The target is a transposase/invertase (TIGR01784 family) from Candidatus Kentron sp. FW, possibly a single domain of it.

Target sequence: MLAAGTRYIWVVRLMGPQRVEVHTKDAPMRILSATDTLEAPGILRNPVPVQALFDRKEANRVTLRNLLQREGYEDLEAVLREGREEGREIGRKAGLQEGERKGEMKGKEEGRKEKAVEIARVALAKGMEVGLVAEISGLSEAEVRGL

Starting binder sequence: MSEEEEVLVLDDPFEYDEATGLYRVVIELPGAGELAIYIDPPEDNEVDYIRVRVEDDQLIFELIPVDPKAKPRIIRLPIAVNPRRYRRQ

In silico complex, binder last:
Amino acid sequence: MLAAGTRYIWVVRLMGPQRVEVHTKDAPMRILSATDTLEAPGILRNPVPVQALFDRKEANRVTLRNLLQREGYEDLEAVLREGREEGREIGRKAGLQEGERKGEMKGKEEGRKEKAVEIARVALAKGMEVGLVAEISGLSEAEVRGL
Amino acid sequence: MSEEEEVLVLDDPFEYDEATGLYRVVIELPGAGELAIYIDPPEDNEVDYIRVRVEDDQLIFELIPVDPKAKPRIIRLPIAVNPRRYRRQ
Repeated sequence: MLAAGTRYIWVVRLMGPQRVEVHTKDAPMRILSATDTLEAPGILRNPVPVQALFDRKEANRVTLRNLLQREGYEDLEAVLREGREEGREIGRKAGLQEGERKGEMKGKEEGRKEKAVEIARVALAKGMEVGLVAEISGLSEAEVRGL
Repeated sequence: MSEEEEVLVLDDPFEYDEATGLYRVVIELPGAGELAIYIDPPEDNEVDYIRVRVEDDQLIFELIPVDPKAKPRIIRLPIAVNPRRYRRQ
């Protein structure tokens, strides 16, 4: 039973399989395993995979999403989508007189690269490892190290 | 500074809760309610105490072993509170 004022109770069980018992006011207790996701709507903005509690790489992936949201992007896909849209706009303007299917492709590619670098720099500034930064940005580890 | 502005976590480490027999930390957002997190360690005499801190927008639970030569076990909770918790509006 939840105390007054407490909306969510998470009990992290470390004997045997790593799991979390979740107590909420309106539902029976649930047992979540490593493949499940924790949520605390209204308190935490984003879901937290149970695996993130026990795996630093997964925890850092969730943290990256949180950081992107502070910069106005819902998630990594939103950044990539904006890069594609900016690249199309750059290519359209550059190719306005000269016809321009090639210009749109070039601008789209350049926009995606610029956003990937931006993602990588933010992640590096927060102390994330090069391997994880490369995975989430889409850049190679060599490219990330050159930043 | 940023820790106090983003998540209201008590300054004192959360301690053993005698009512449940578990270690407890509470994340409270005024007007939104509480999330209480309990840690049930593997064995009573394997963990001396639990230290709680915030680092890089993660709530870190360090399970400090009774054996001083053993490494602390780390549990990480990546947190993002309601955006209105940030001072910039």

All structures and binding effects described here come from computer models of the complex, not from measurements.

Leu35Phe/Leu77Val/Tyr86Phe in the binder sharply decreases predicted affinity. Leu35 sits on a strand, against target Tyr8, Trp10, Ile43 and Leu44, and phenylalanine trades Leu44 for Ala40. Leu77, on another strand, meets target Trp10, Val48 and Leu53, whereas the shorter valine only grazes Trp10. Position 86 makes no lasting contact, so poorer hydrophobic packing is the likely cause. The starting binder remains the parent sequence.

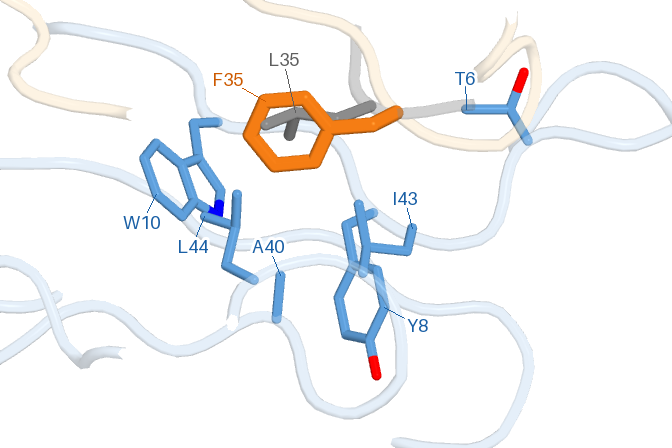
Leu35Phe near target Tyr8, Trp10, Ile43 and Leu44, with the old side chain gray, the new one orange and target residues blue. Dashes in these pictures mark polar contacts in a single prediction; the text goes by what most predictions agree on, which may be fewer bonds.

Gln58Lys/Arg76Phe/Ile79Leu is predicted to be deleterious. Gln58 hydrogen-bonds to target Asn60, Thr63 and the Ala59 backbone. Lysine keeps only the Asn60 bond and brings a positive charge near target Arg56. Phe76 removes a similar repulsion and Leu79 reaches target Leu44, but binder Leu77 loses target Trp10 and Val48. The losses appear to outweigh the gains.

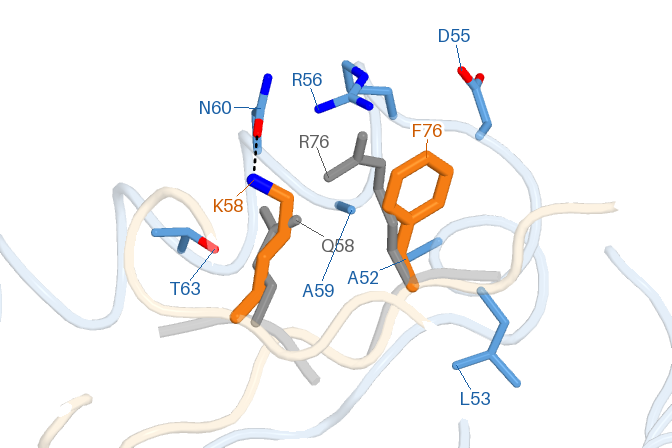
Arg76Phe and Gln58Lys near target Leu53, Arg56, Asn60 and Thr63.

Gln58Arg/Pro78Leu is predicted to be severely damaging, and the mutant cannot be placed reliably on the target. In the parent sequence, Pro78 rests against target Val48, Ala59 and Val62. Leucine may fit that surface poorly, while arginine may disrupt the hydrogen bonds at position 58.

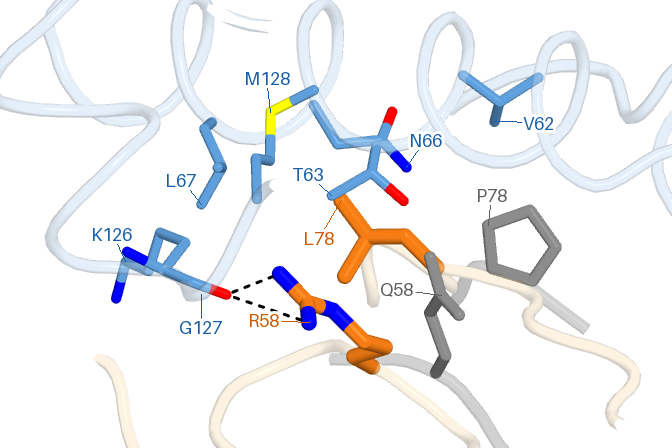
Pro78Leu and Gln58Arg near target Val62, Thr63, Asn66 and Leu67.

With Glu34Asp/Ala80Leu, predicted affinity decreases. Glu34 pairs through its backbone with target Gly5, Arg7 and Tyr8 and also hydrogen-bonds to Thr6. The shorter aspartate loses Gly5 and Thr6, leaning toward Arg7 and Ile43 instead. Leu80 keeps the loop's backbone bond to target Arg45 and adds packing there, apparently without compensating.

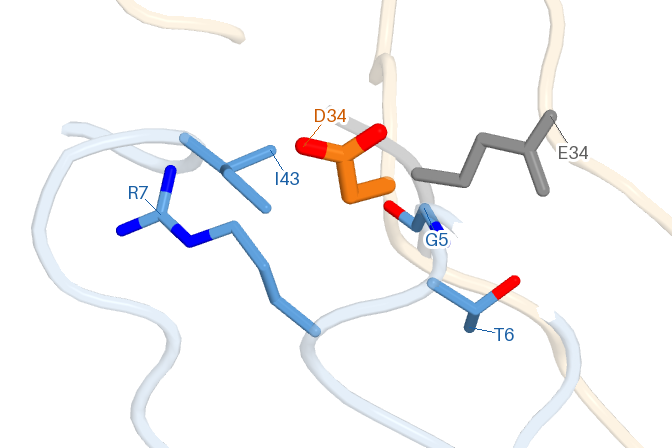
Glu34Asp beside target Gly5, Thr6, Arg7 and Ile43.

Gly33Trp/Ala80Asp also lowers predicted affinity. Trp33 reaches from its loop to target Thr6, Tyr8 and Ile43, and Asp80 forms salt bridges with target Arg45 and Arg70. However, the backbone bond at position 80 moves from Arg45 to Ile43, and binder Ala32 loses its bond to target Arg7. New side-chain contacts may come at the cost of backbone alignment.

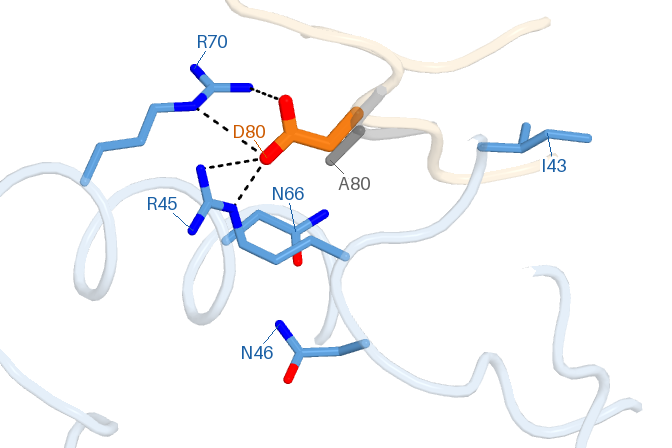
Ala80Asp near target Ile43, Arg45, Asn66 and Arg70.

Leu29Met/Leu35Lys is predicted to be highly deleterious and yields no dependable model of the complex. Both leucines normally touch target Ile43. Methionine is still hydrophobic, so the stronger suspect is lysine, whose charge would sit among the target's aromatic and aliphatic side chains.

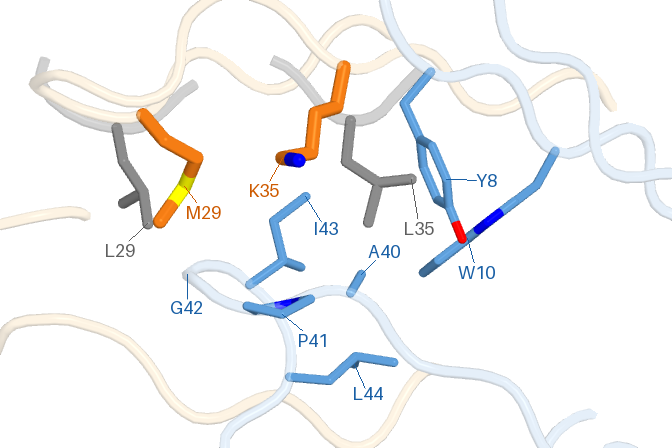
Leu35Lys and Leu29Met near target Tyr8, Trp10, Ile43 and Leu44.

For Glu34Val/Pro41Asn/Ile75Met, predicted affinity falls steeply. Val34 retains the backbone pairing but lacks the Thr6 hydrogen bond. Met75 leaves isoleucine's hydrophobic site at target Leu14, Leu53 and Phe54 for Val12. Asn41 makes no lasting contact, and nearby binder Asp40 loses its backbone pairing with target Leu14. Both ends of the paired strand seem to suffer.

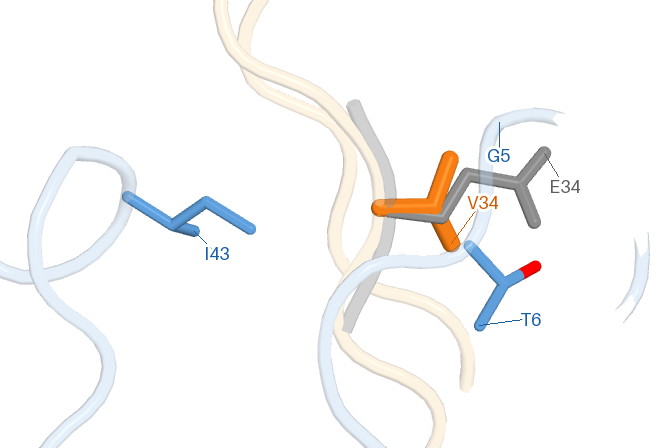
Glu34Val beside target Gly5, Thr6 and Ile43.

Arg76Asn/Ile79Glu is predicted to be very damaging. Arg76 normally bonds to the backbone of target Leu53 and lies along Arg56 and Ala59, while Ile79 only brushes Asn66. The binder shifts, and neither new residue stays in contact. Small or charged replacements may be a poor match for this largely hydrophobic stretch.

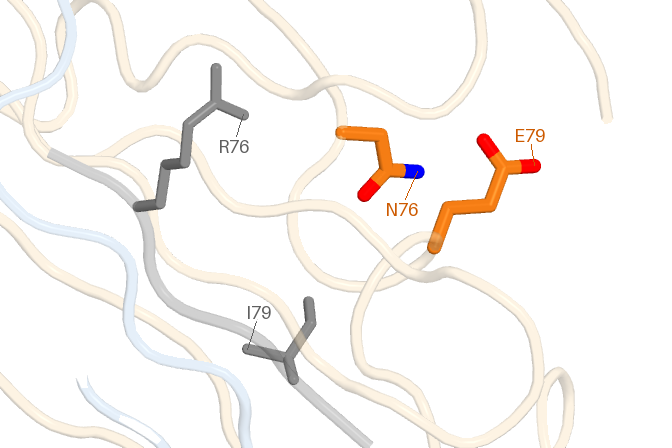
Arg76Asn and Ile79Glu, with the old binder overlaid on the new pose and no target residue close enough to draw.

Predicted affinity drops with Leu35Ile/Gln58Asn. Isoleucine, which branches nearer the backbone, misses target Leu44, and binder Glu34 loses its pairing with target Tyr8. Asn58 holds only the bond to target Thr63, probably because it is too short to span glutamine's partners. Even conservative mutations can change the fit.

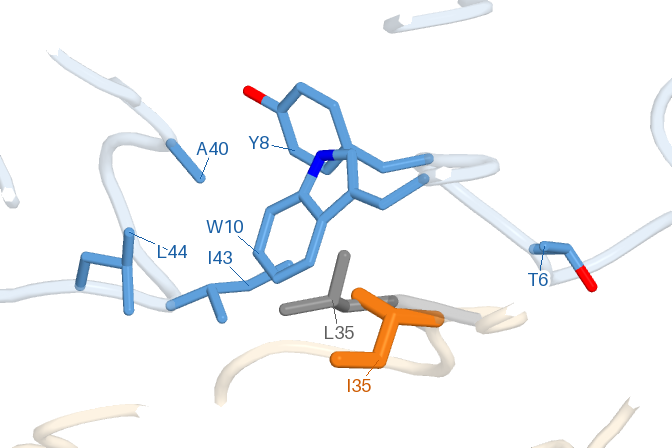
Leu35Ile among target Tyr8, Trp10, Ile43 and Leu44.

Leu22Ile/Leu35Tyr causes a large decrease in predicted affinity, leaving the binding mode uncertain. Leu22 is peripheral, just skimming target Val11 and Arg13. Tyrosine's bulk and hydroxyl group in the hydrophobic site at position 35 are the more plausible problem.

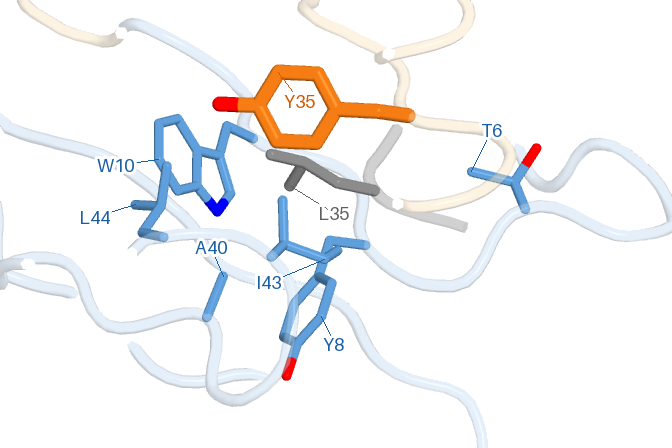
Leu35Tyr near target Tyr8, Trp10, Ile43 and Leu44.

Glu34Leu/Leu35Ile is predicted to be deleterious. This time Ile35 keeps all of leucine's partners, so a contact with target Leu44 is not enough on its own. Leu34 loses the hydrogen bond to target Thr6 and the pairing with Tyr8, and binder Ala80 loses its bond to target Arg45. Weaker backbone pairing could explain the result.

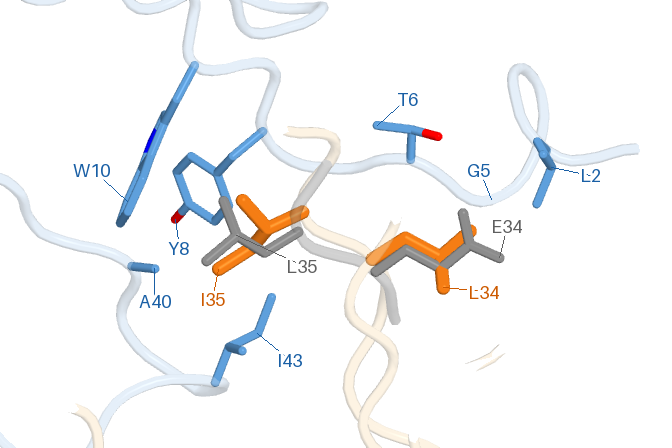
Glu34Leu and Leu35Ile near target Gly5, Thr6, Tyr8 and Trp10.

Glu34Tyr/Tyr38Gln/Leu77Gln is predicted to be strongly damaging, with no trustworthy placement of the binder. Besides replacing Glu34, it removes the ring that covers target Ile9 and Val11 and puts a polar amide where Leu77 meets target Trp10 and Leu53. Any of these could be responsible.

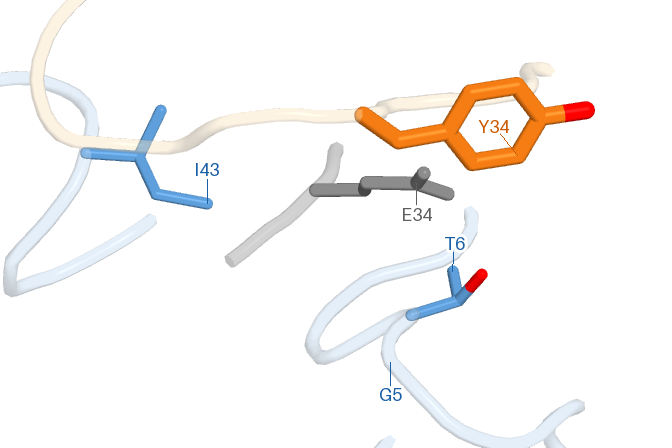
Glu34Tyr beside target Gly5, Thr6 and Ile43, with the mutant overlaid on the parent's pose.

Leu35Gly/Pro42Gln/Ala80Asp greatly reduces predicted affinity and likewise gives no reliable complex. Glycine would leave the hydrophobic site at position 35 empty, and glutamine replaces the proline resting on target Leu14. Asp80 allowed a defined complex earlier, which casts more suspicion on the other two mutations.

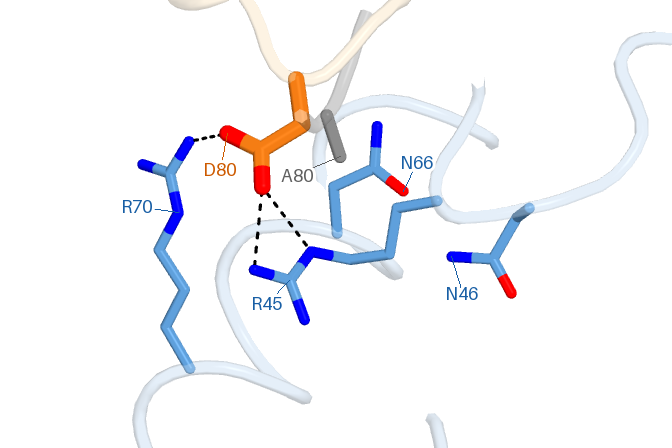
Ala80Asp near target Arg45, Asn46, Asn66 and Arg70.

Arg76Tyr/Ala80Phe/Val81Leu is predicted to be neutral. Tyr76 removes the repulsion with target Arg56 and extends to Phe54 and Asp55. Phe80 keeps its backbone bond while spreading over target Arg45, Asn66, Gln69 and Arg70, and Leu81 meets target Ile43. These gains may be offset as binder Ile39, Ile75 and Leu77 lose target Val12, Phe54 and Trp10, respectively. The parent sequence is kept.

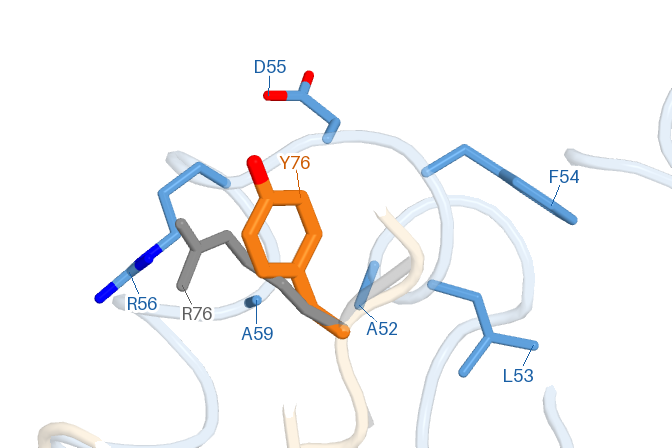
Arg76Tyr along target Leu53, Phe54, Asp55, Arg56 and Ala59.

Asp40Glu/Gln58Tyr is predicted to be tolerated, with affinity essentially unchanged. Glu40 preserves the backbone pairing and the salt bridge to target Arg13 while also reaching Met15. Tyr58 still hydrogen-bonds to target Asn60 and Thr63. Retaining these polar interactions may explain the tolerance, but the mutations are not carried forward.

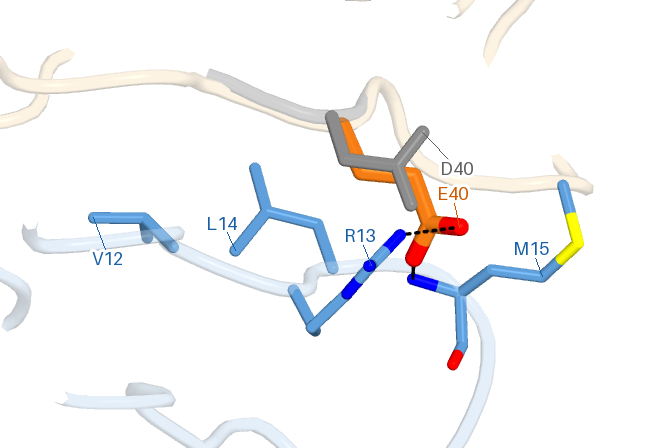
Asp40Glu beside target Val12, Arg13, Leu14 and Met15.

With Leu35Phe/Leu77Ser/Ile79Glu, predicted affinity decreases sharply and the binder has no well-defined position. Both leucines that touch target Trp10 are replaced, one by a bulky ring and one by a small polar group, and a charge is added nearby. The hydrophobic center of the interface probably cannot form.

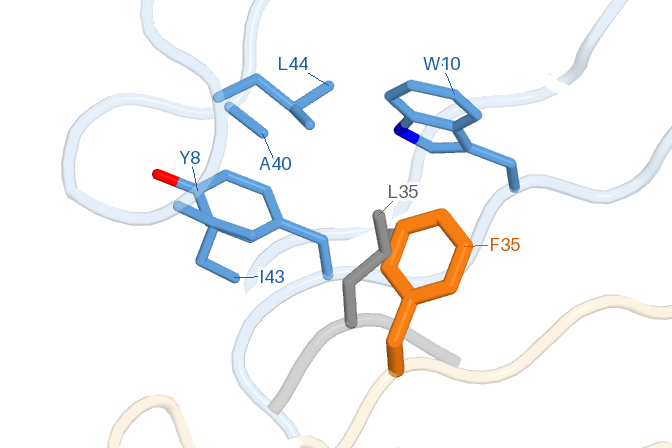
Leu35Phe near target Tyr8, Trp10, Ile43 and Leu44.

Leu29Pro/Gln89His increases predicted affinity and becomes the parent sequence. Pro29 touches target Ile43 just as leucine did, and position 89 makes no lasting contact before or after. Binder Glu34 even loses its packing against target Gly5, so the contacts do not explain the gain. Proline may stiffen the loop in a suitable shape.

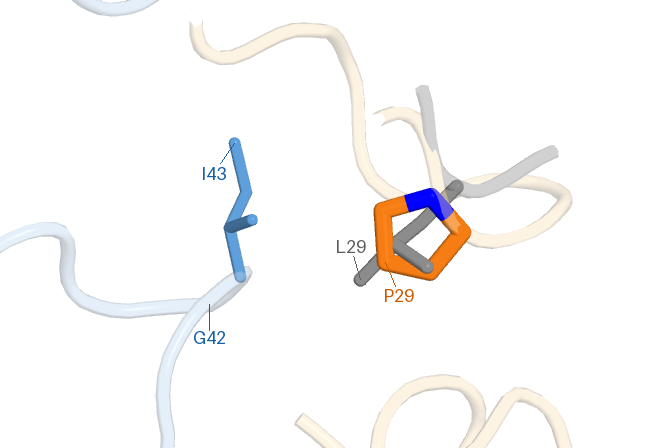
Leu29Pro beside target Gly42 and Ile43.

On this new parent sequence, Glu5Asp/Ile79Leu/Val81Leu is predicted to be beneficial, and it is carried forward. Position 5 has no lasting target contact. Leu79 meets target Leu44, as Ile79 does in this parent, and Leu81 lightly touches target Ile43, Leu44 and now Arg45. Binder Leu77 loses target Val48. A subtly better loop fit is possible, but the contacts offer little explanation. Both new leucines appeared earlier in mutants that brought no gain, so neither can be credited alone.

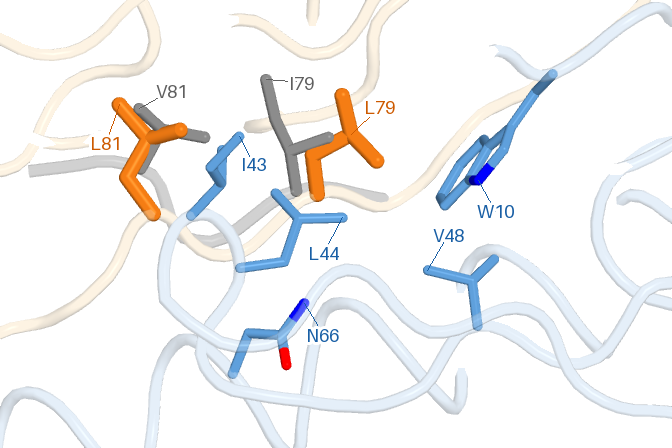
Ile79Leu and Val81Leu near target Trp10, Ile43, Leu44, Val48 and Asn66.

Ala36Ile/Arg76Tyr decreases predicted affinity relative to the updated parent sequence. Ile36 keeps the pairing with target Tyr8 and Trp10 and adds a contact with Thr6. Tyr76 again spreads over target Phe54 and Asp55, but binder Leu77 loses target Trp10 and Leu53. Every mutant with an aromatic residue at position 76 has lost the Leu77 contact with Trp10, suggesting that a ring here pulls its neighbor out of place.

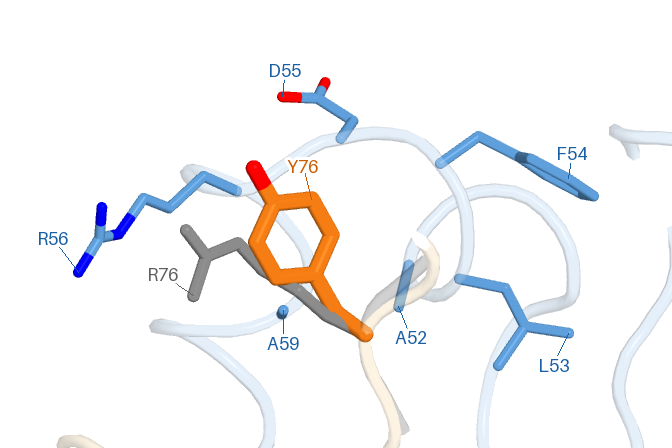
Arg76Tyr along target Leu53, Phe54, Asp55, Arg56 and Ala59.

The best design overall carries Glu5Asp/Leu29Pro/Ile79Leu/Val81Leu/Gln89His. Its interface is modelled with confidence, and its predicted affinity is higher than that of the starting binder.

Final binder sequence: MSEEDEVLVLDDPFEYDEATGLYRVVIEPPGAGELAIYIDPPEDNEVDYIRVRVEDDQLIFELIPVDPKAKPRIIRLPLALNPRRYRRH

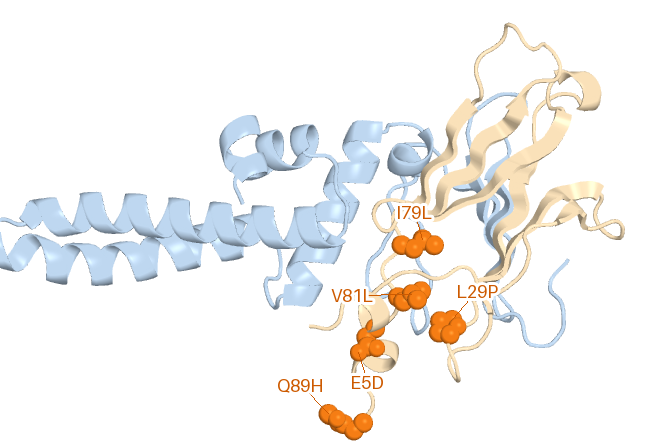
The final complex, with the target pale blue, the binder pale orange and side chains that differ from the start as orange spheres.

Against this target, the predictions favor a binder strand, residues 34 to 40, that pairs with the target backbone from Arg7 to Leu14. Along it, they favor glutamate at 34 for target Thr6, tyrosine at 38 over Ile9 and Val11, and an acidic residue at 40 for Arg13. The hydrophobic center is best served by leucines at binder positions 35 and 77 around target Trp10, with binder Ile75 against target Leu14, Leu53 and Phe54, and binder Pro78 against target Val48, Ala59 and Val62.

At the edges, the models favor an uncharged residue at 58 long enough to hydrogen-bond with target Asn60 and Thr63, and intact backbone bonds from binder positions 76 and 80 to target Leu53 and Arg45. Binder Glu6 and Asp57 complement target Arg70. The predicted gains come with modest changes in the loops, including proline at 29 and leucines at 79 and 81 beside target Ile43 and Leu44.

The predictions argue against replacing Leu35 or Leu77, placing a positive charge at 58 or a negative one at 79, and adding bulk that gains surface contacts while disturbing the central packing. Because every mutant combines several mutations, these preferences are inferences from recurring patterns.